# Nanobody replacements at the surface of a bacterial response regulator

The target was a response regulator from the Terrabacteria group, possibly a single domain of it.

Target sequence: MPVEVLICDDQEAFRSAAREVVAAVKGFEVVGLVETGEESVVAAGRLRPDLVLMDVNLPDIDGLEASRRITGADPKVVVLLLSTYDLEEFSSRIAGSGAIGFISKATFGPEVLCEVWARAAATD

Starting nanobody, numbered sequentially along its chain: QVQLVETGGGLVQPGGSLRLSCTASGFTFSDFWMTWYRQAPGKQRELVAVIGPSGDRTNYTDSVRGRFTISRDNTKNMVYLQMNSLKPEDTAVYYCNVDLSSSWGQGTQVTVSS

A model of the two together, with the target as the first chain:
Amino acid sequence: MPVEVLICDDQEAFRSAAREVVAAVKGFEVVGLVETGEESVVAAGRLRPDLVLMDVNLPDIDGLEASRRITGADPKVVVLLLSTYDLEEFSSRIAGSGAIGFISKATFGPEVLCEVWARAAATD
Amino acid sequence: QVQLVETGGGLVQPGGSLRLSCTASGFTFSDFWMTWYRQAPGKQRELVAVIGPSGDRTNYTDSVRGRFTISRDNTKNMVYLQMNSLKPEDTAVYYCNVDLSSSWGQGTQVTVSS
């Protein structure tokens, strides 16, 4: 069963780039593309994706809030937060958001996708 | 300043074993996931193994599962990769990484050749 990915970003250029990254990794597929935080919350409830790639800077509610709502409604959904801004490594910016991690869009790629999912699926 | 230093690579015959070490500094080691990656010539860097902050949770890419073991020692700020039953396909430069960071060490070369 492939890992089902929902992409949320208000910029078409990044939505296209992220779709290509997901398509490049075997075992992953995009199941939805949305442009706003509230759309992502609705889509996550309907599509029940395994992973959400969530832009922090969204036109309505921000990605931290959207992540909190999505993971609060279904703790099995994994959210990775993305931003155009670099932040200091090891920041606890994901505190309270329910997201598994935070990364700059500049470093997002196939290996990050694989690591995020490996961490989500890690066992004792 | 995040610093990661990988050691323990070398030349080994198929079926052999190596233990890689990663010394970490510049951050609170016990707070973060650690990851081993590898990169063969002409290929993209690929995930090998992940380990959670306490060392209790681990995962592996399918090609190494059952052969490699990731571990950590939070008192020494060290991450290890025990590599058993080595195959020529395991030949690569091995890197450790902290969390999802963009900070990389020099890596350590593992060569599996008869």
């Amino acid at each position: 069963m492939p890992v089902e990915v929902l992409i949320c970003d208000d910029q078409e250029a990044f939505r296209s780039a992220a779709r290509e990254v997901v398509a490049a990794v075997k075992g992953f597929e995009v199941v939805g593309l949305v442009e706003t935080g509230e759309e992502s919350v609705v889509a996550a409830g309907r599509l029940r994706p395994d992973l959400v790639l969530m832009d922090v800077n969204l036109p309505d509610i921000d990605g931290l809030e959207a992540s909190r709502r999505i993971t609060g409604a279904d703790p099995k959904v994994v959210v990775l937060l993305l931003s155009t801004y670099d932040l200091e490594e090891f920041s606890s910016r994901i505190a309270g958001s329910g997201a598994i991690g935070f990364i700059s869009k500049a470093t997002f790629g196939p290996e990050v996708l694989c690591e995020v999912w490996a961490r989500a699926a890690a066992t004792d | 300043q995040v610093q990661l230093v990988e050691t323990g690579g070398g030349l080994v015959q198929p079926g052999g074993s190596l233990r890689l070490s990663c010394t970490a500094s510049g951050f609170t080691f016990s707070d973060f996931w650690m990851t081993w990656y590898r990169q063969a010539p002409g290929k993209q860097r690929e995930l090998v193994a992940v380990i959670g902050p306490s060392g209790d949770r681990t995962n592996y890419t399918d090609s190494v599962r059952g052969r490699f073991t990731i571990s950590r020692d939070n008192t020494k700020n060290m991450v290890y990769l025990q590599m058993n039953s080595l195959k020529p396909e395991d030949t690569a430069v091995y890197y450790c990484n902290v969390d999802l960071s963009s900070s990389w060490g020099q890596g350590t070369q593992v060569t599996v050749s008869s």

All structures and binding outcomes here were computed, not measured.

## 1. W33->F and R57->W

In the binder's CDR1, W33 lay against target R119 and A122, while R57 in CDR2 touched A122 and hydrogen-bonded to its backbone. The variant bearing W33->F and R57->W was predicted to fall far short of the starting design. No reliable complex emerged. A smaller ring and the loss of arginine's flexible hydrogen-bond donor could both have contributed.

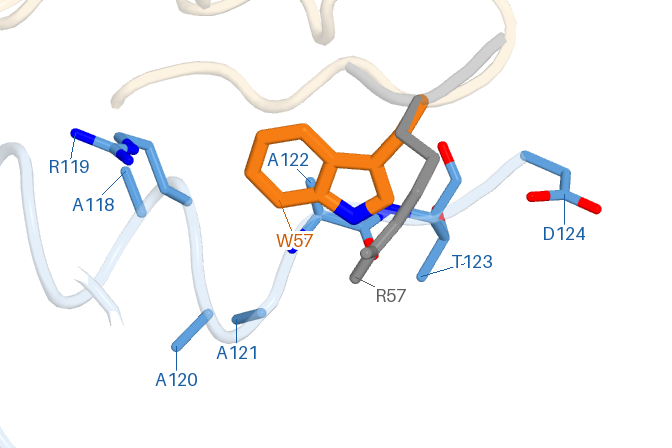
R57->W laid onto the earlier pose near target A122 and T123, with the old side chain gray, the new one orange and target residues blue. Only one of the repeated predictions is pictured each time, with dashes for its possible hydrogen bonds; the text goes by what most predictions agree on, which may be fewer bonds.

## 2. R57->M and L100->D

Binder R57 held target A122, and L100 in CDR3 rested on target E115 and V116. For this variant, predicted binding deteriorated sharply, and its placement was uncertain. Methionine could not donate arginine's hydrogen bond, and aspartate may have been repelled by E115.

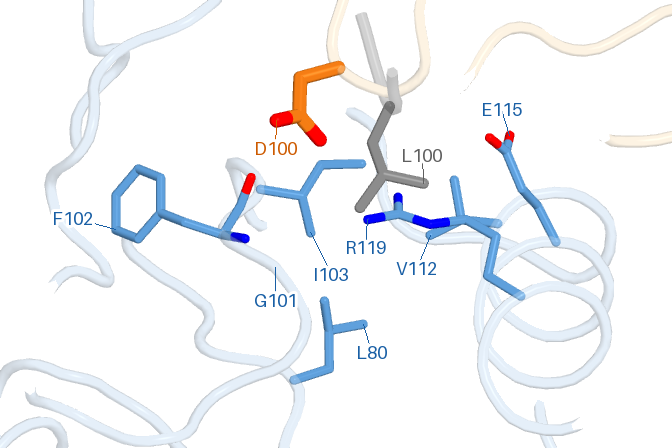
L100->D laid onto the earlier pose near target V112, E115 and R119.

## 3. D99->Y and S101->A

In CDR3, binder D99 formed a salt bridge with target R119, and S101 grazed target E89 and F90. D99->Y with S101->A was expected to lower affinity greatly. The variant had no dependable pose. Tyrosine may have been too bulky beside R119, although the alanine's share was unknown.

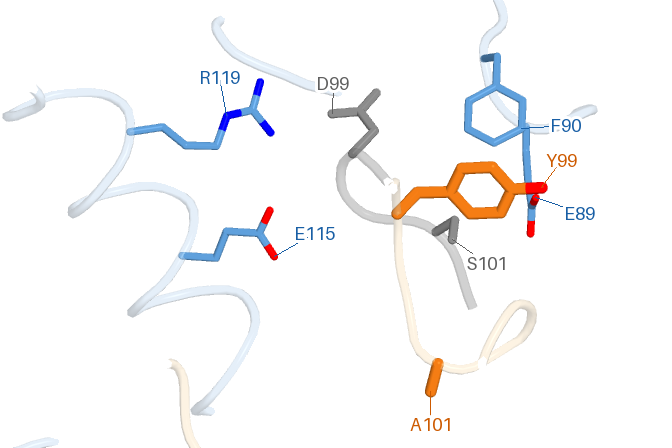
D99->Y and S101->A laid onto the earlier pose near target E89, F90 and R119.

## 4. T35->K

Binder T35, in CDR1, touched target E115 and hydrogen-bonded to it. In a word, the prediction for T35->K was worse, and by a wide margin. No convincing complex formed. Lysine complemented the glutamate's charge, but probably did not fit the space of a short threonine.

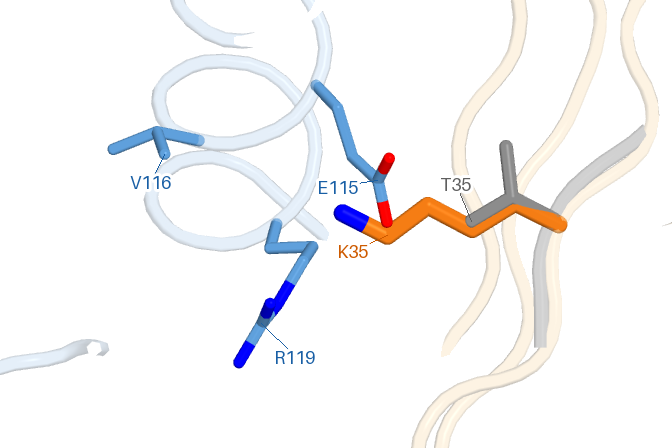
T35->K laid onto the earlier pose near target E115, V116 and R119.

## 5. R57->I and L100->R

Binder R57 bonded to the backbone of target A122, and L100 met target E115 and V116. With R57->I and L100->R, the binder was predicted to hold the target much less firmly. Its position was unresolved. Isoleucine offered no side-chain donor, and arginine may have brought too much length and charge to the leucine's site.

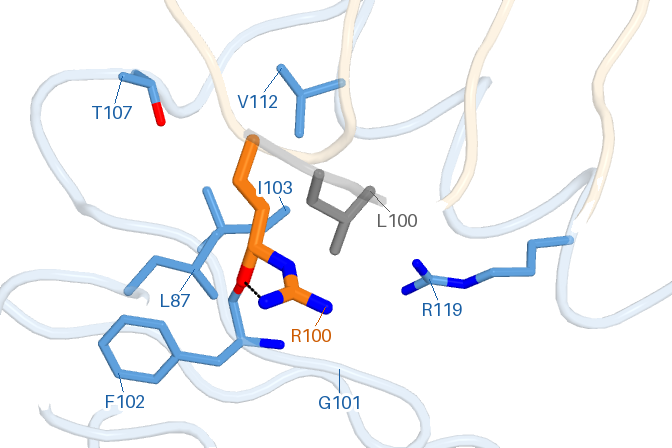
L100->R near target I103, V112 and R119.

## 6. T35->N and R57->N

Both binder residues supplied hydrogen bonds, T35 to target E115 and R57 to target A122. The variant bearing T35->N and R57->N greatly underperformed the working design, still the starting sequence, in the prediction. It lacked a trustworthy pose. Asparagine can donate hydrogen bonds, but it differs from threonine in shape and from arginine in reach, and either mismatch may have mattered.

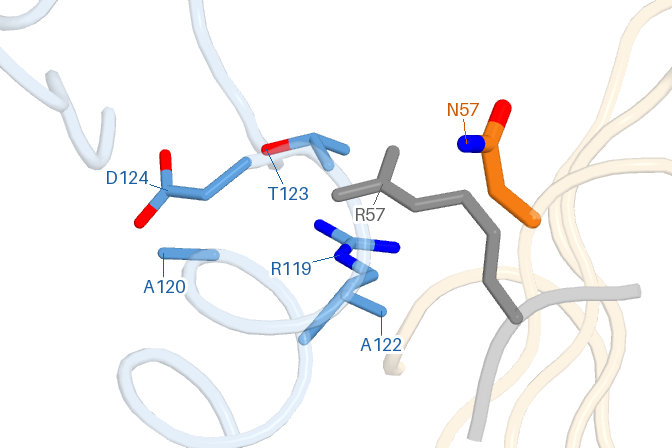
R57->N near target A120, A122 and T123.

## 7. T58->R and D99->N

Binder T58, in CDR2, shared a backbone-to-backbone hydrogen bond with target T123, and D99 paired with target R119. For this variant, predicted binding improved, and it became the working design.

The pose shifted. R58 kept the backbone bond, while N99 hydrogen-bonded to target R119 and the backbone of target F102 and touched L87. In CDR1, binder F27 reached target L87, and F32 reached L87 and S91. A few contacts with target E115, V116 and R119 were lost. The neutral amide, able to donate as well as accept, may have favored the new seating, but its effect was not separated from that of R58.

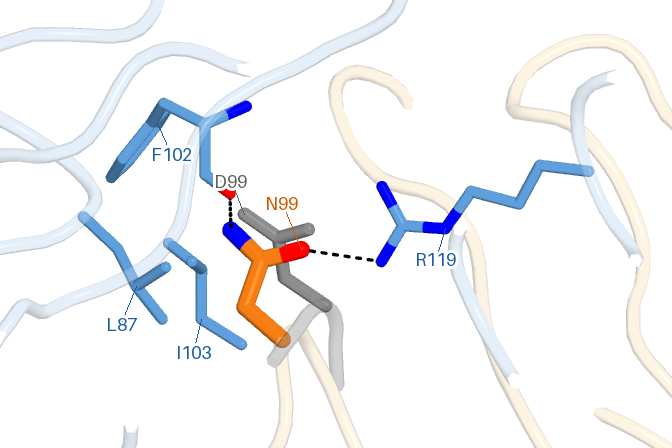
D99->N near target L87, F102 and R119, with the old binder laid onto the new pose.

## 8. D31->N and D56->K

Binder D31 in CDR1 only brushed target S91, as D56 in CDR2 did target T123 and D124. D31->N with D56->K was expected to raise affinity, and both were carried forward.

N31 hydrogen-bonded to the S91 backbone and touched target I94. The backbones of binder V2 and T28 gained bonds to target E88 and S91, respectively, though N99 left L87. K56 stayed peripheral. The new amide donor was a plausible cause, as was relief of repulsion near target D124.

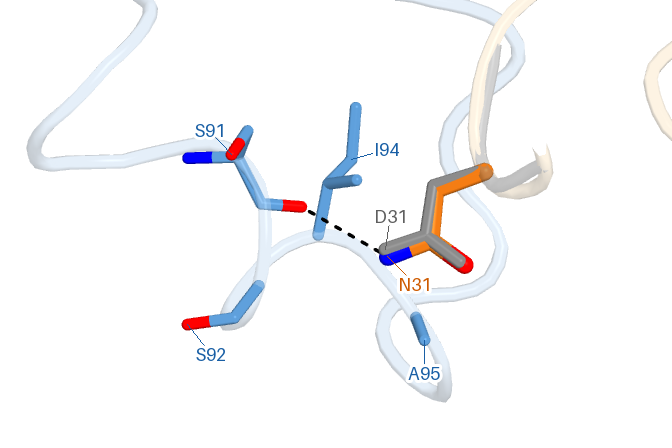
D31->N near target S91 and I94, with the old binder laid onto the new pose.

## 9. W33->L and L100->K

Binder W33 now covered target I100, R119 and A122, while binder L100 touched target E111, V112 and E115. The computed verdict on W33->L with L100->K was much worse. No stable placement was found. The pair removed a broad aromatic face and charged a hydrophobic position, and the nearby glutamates apparently offered too little compensation.

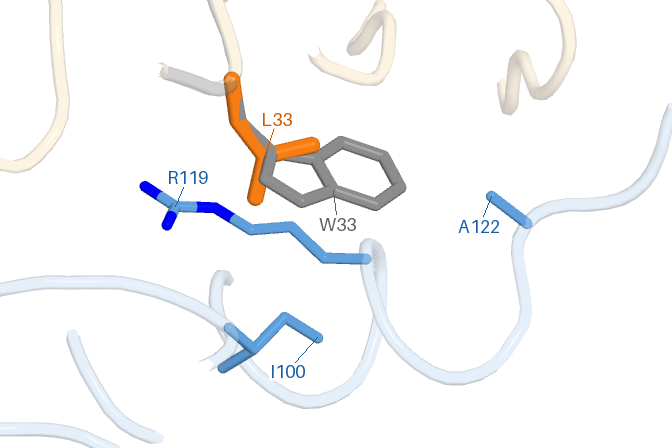
W33->L laid onto the earlier pose near target I100, R119 and A122.

## 10. F32->I and N99->H

Binder F32 rested on target L87, S91 and I94, and N99 hydrogen-bonded to target R119 and the F102 backbone. With F32->I and N99->H, the modelled grip was far weaker. I32 kept L87 and S91 but missed I94, which binder N31 also lost. H99 made neither hydrogen bond and only skimmed the target. Both changes probably loosened the fit.

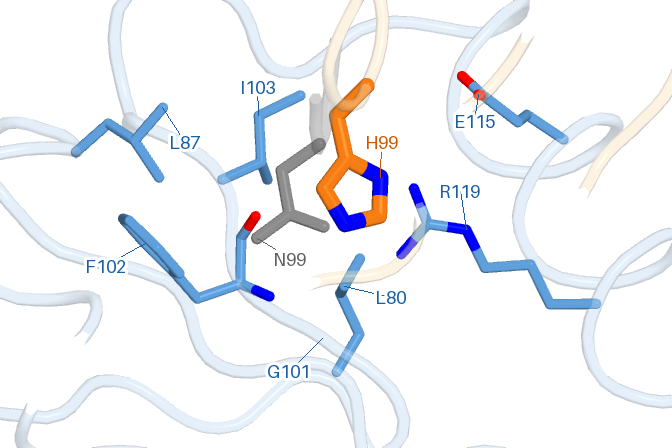
N99->H near target F102, I103, E115 and R119.

## 11. F32->A

The ring of binder F32 spanned target L87, S91 and I94. The variant bearing F32->A alone was predicted to trail the working design badly. No credible pose remained. A methyl group presumably could not cover this largely hydrophobic patch or support the CDR1 loop as the ring had.

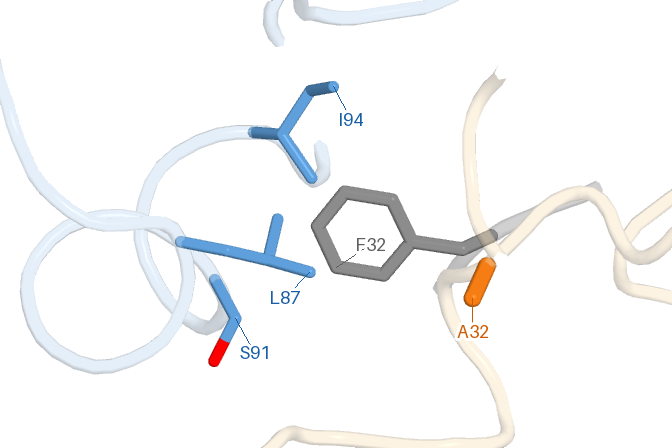
F32->A laid onto the earlier pose near target L87, S91 and I94.

## 12. S101->G

Binder S101, in CDR3, made no consistent contact with the target. For the S101->G variant, computed binding improved, and it became the working design.

Glycine made no steady contact either, but its surroundings changed. Binder L100 gained target R119, binder S102 hydrogen-bonded to target T107, and framework Y37 regained packing against target E115. Losses included the salt bridge from binder R45 to target E111 and the bond from N99 to the target F102 backbone. Glycine's backbone freedom probably let CDR3 settle more favorably.

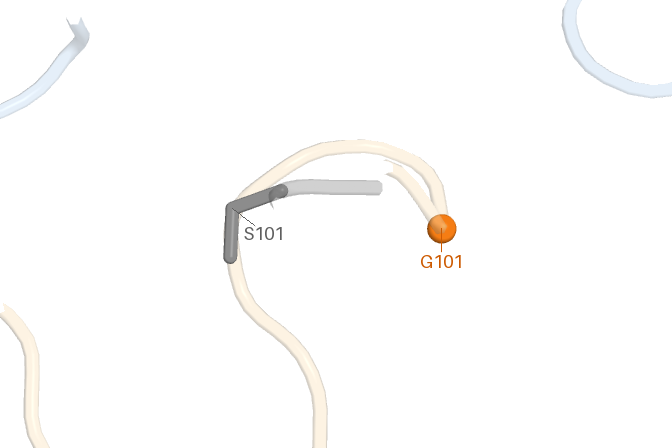
S101->G with the old binder laid onto the new pose and no target residue close enough to be drawn.

## 13. T35->R and S102->G

Binder T35 hydrogen-bonded to target E115, and binder S102 to target T107. T35->R with S102->G was expected to reduce affinity steeply. The complex could not be placed with confidence. Arginine probably crowded position 35, as lysine seemed to have done, while glycine removed the serine hydroxyl.

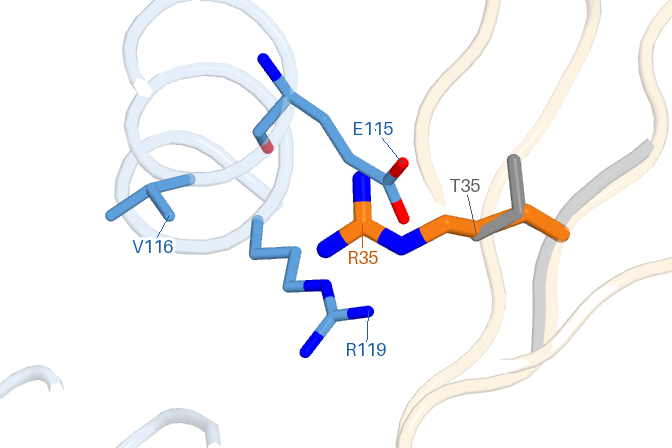
T35->R laid onto the earlier pose near target E115, V116 and R119.

## 14. R57->G and L100->F

Binder R57 now bonded to the backbones of target A120 and A122, and L100 nestled among target I103, V112, E115, V116 and R119. R57->G with L100->F came out far worse in the prediction, with no well-defined pose. Glycine removed the donor side chain, and a rigid ring may not have suited the space that leucine filled.

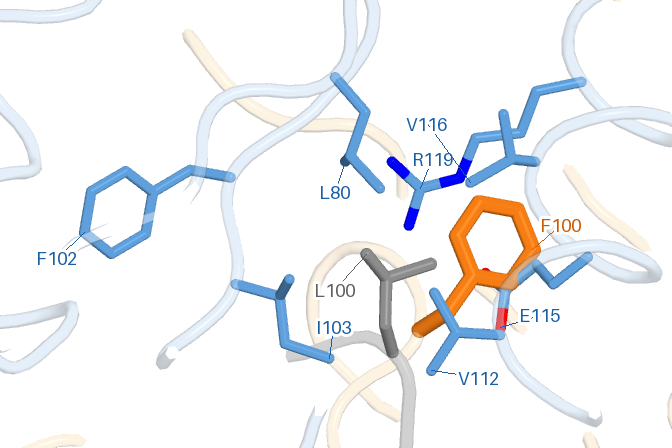
L100->F laid onto the earlier pose near target I103, V112 and V116.

## 15. W33->R and L100->F

Binder W33 touched target I100, R119 and A122 and hydrogen-bonded to the I100 backbone, while binder L100 sat against target I103, V112 and V116. With W33->R and L100->F, the binder was expected to hold on much less tightly. Its docking was again uncertain. Arginine may have been repelled by R119, adding to any misfit of the phenylalanine.

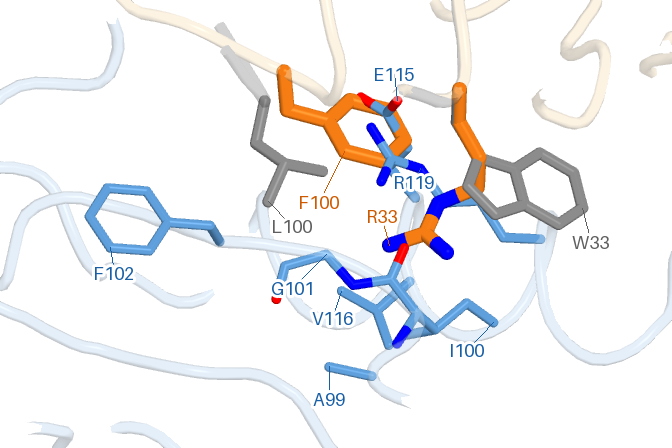
L100->F and W33->R laid onto the earlier pose near target I100, V116 and R119.

## 16. L100->N

Binder L100 lay between target I103, V112 and V116 and the side chains of E115 and R119. The variant bearing L100->N was predicted to perform far below the working design. N100 gave up this packing for a hydrogen bond to target E111. Binder N99 regained target F102, but binder S102 lost T107. Since asparagine is close to leucine in size, the site appeared to need hydrophobicity as well as shape.

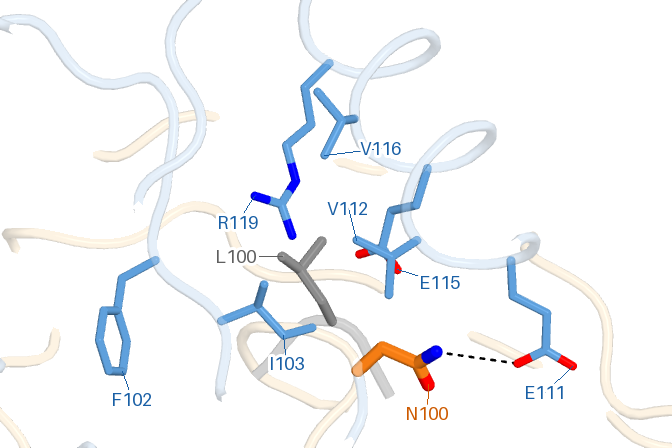
L100->N near target I103, E111, V112 and V116.

## 17. N31->F and K56->D

Binder N31 bonded to the backbone of target S91 and touched I94, while K56 lay at the fringe near target T123 and D124. For this variant, predicted binding declined. F31 touched target S91, S92 and A95 but could not make the hydrogen bond, and D56 remained marginal. The lost donor, the restored negative charge near D124, or both may have been responsible.

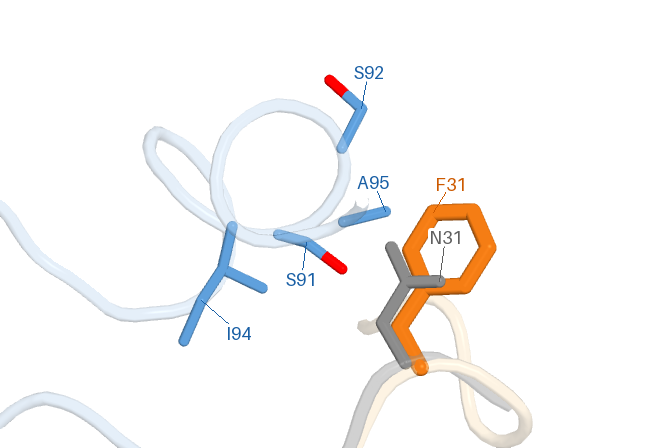
N31->F near target S91, S92, I94 and A95.

## 18. W33->Y

Binder W33 hydrogen-bonded to the backbone of target I100 and spread over I100, R119 and A122. W33->Y was expected to lower affinity. Y33 retained I100 and R119 but lost A122 and the hydrogen bond, and binder R57 lost its bond to target A120. Tyrosine apparently reproduced neither the indole's breadth nor the position of its NH donor.

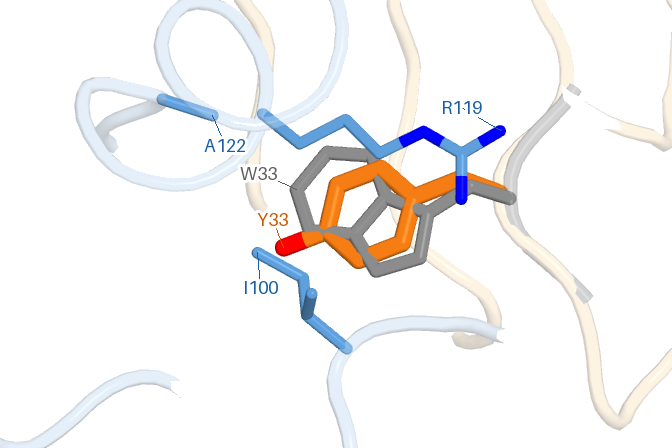
W33->Y near target I100, R119 and A122.

## 19. F27->W and T28->F

In CDR1, binder F27 rested on target L87, and T28 hydrogen-bonded to target S91 through both backbone and side chain. The modelled result for F27->W with T28->F was much worse. Neither new ring kept a steady contact, and the bonds from binder V2 to target E88 and from N31 to S91 disappeared. The added bulk probably displaced this edge of the binder.

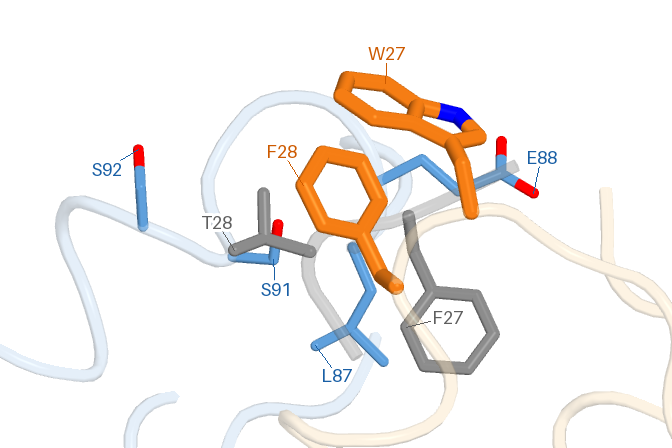
T28->F and F27->W near target L87, E88 and S91.

## What the predictions favor

The best design was variant 12, which carried D31->N, D56->K, T58->R, D99->N and S101->G. It had a confidently modelled interface and was predicted to bind far better than the start.

Final sequence: QVQLVETGGGLVQPGGSLRLSCTASGFTFSNFWMTWYRQAPGKQRELVAVIGPSGKRRNYTDSVRGRFTISRDNTKNMVYLQMNSLKPEDTAVYYCNVNLGSSWGQGTQVTVSS

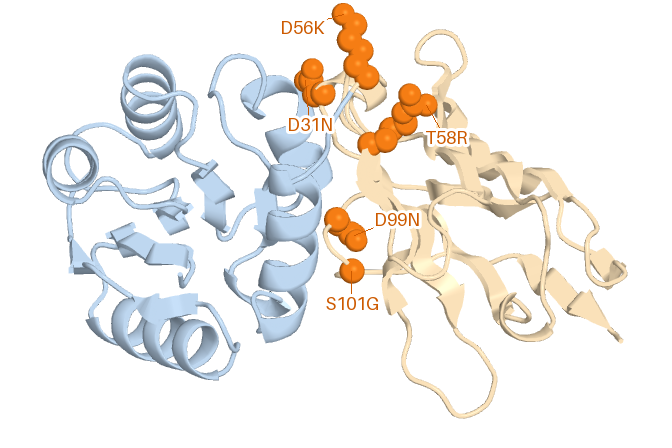
The final complex, with the target pale blue, the binder pale orange and side chains that differ from the start shown as orange spheres.

Along the target helix bearing E115 and R119, the predictions favor leucine at binder position 100, tryptophan at 33 and a short, hydrogen-bonding threonine at 35, with Y37 also bonding to E115. A single replacement at each of the first three positions lowered predicted binding. At target L87, S91 and I94, they favor phenylalanine at binder 32, accompanied by F27 and the small polar T28 and N31.

Near the target's C terminus, binder R57 bonded to the backbone, as did position 58 and N59. Arginine at 57 appears worth keeping, although it was only ever replaced alongside another residue. In CDR3, the predictions favor glycine at 101, which probably helps binder L100 and S102 reach their partners. N99, R58 and K56 arrived in paired replacements, so their individual value remains uncertain.

The changes to avoid are smaller side chains at binder 32 or 33, polar or charged ones at 100, long basic ones at 35, and added bulk at 27 and 28 together. An opposite charge on the target is not, by itself, a reason to sacrifice a close fit.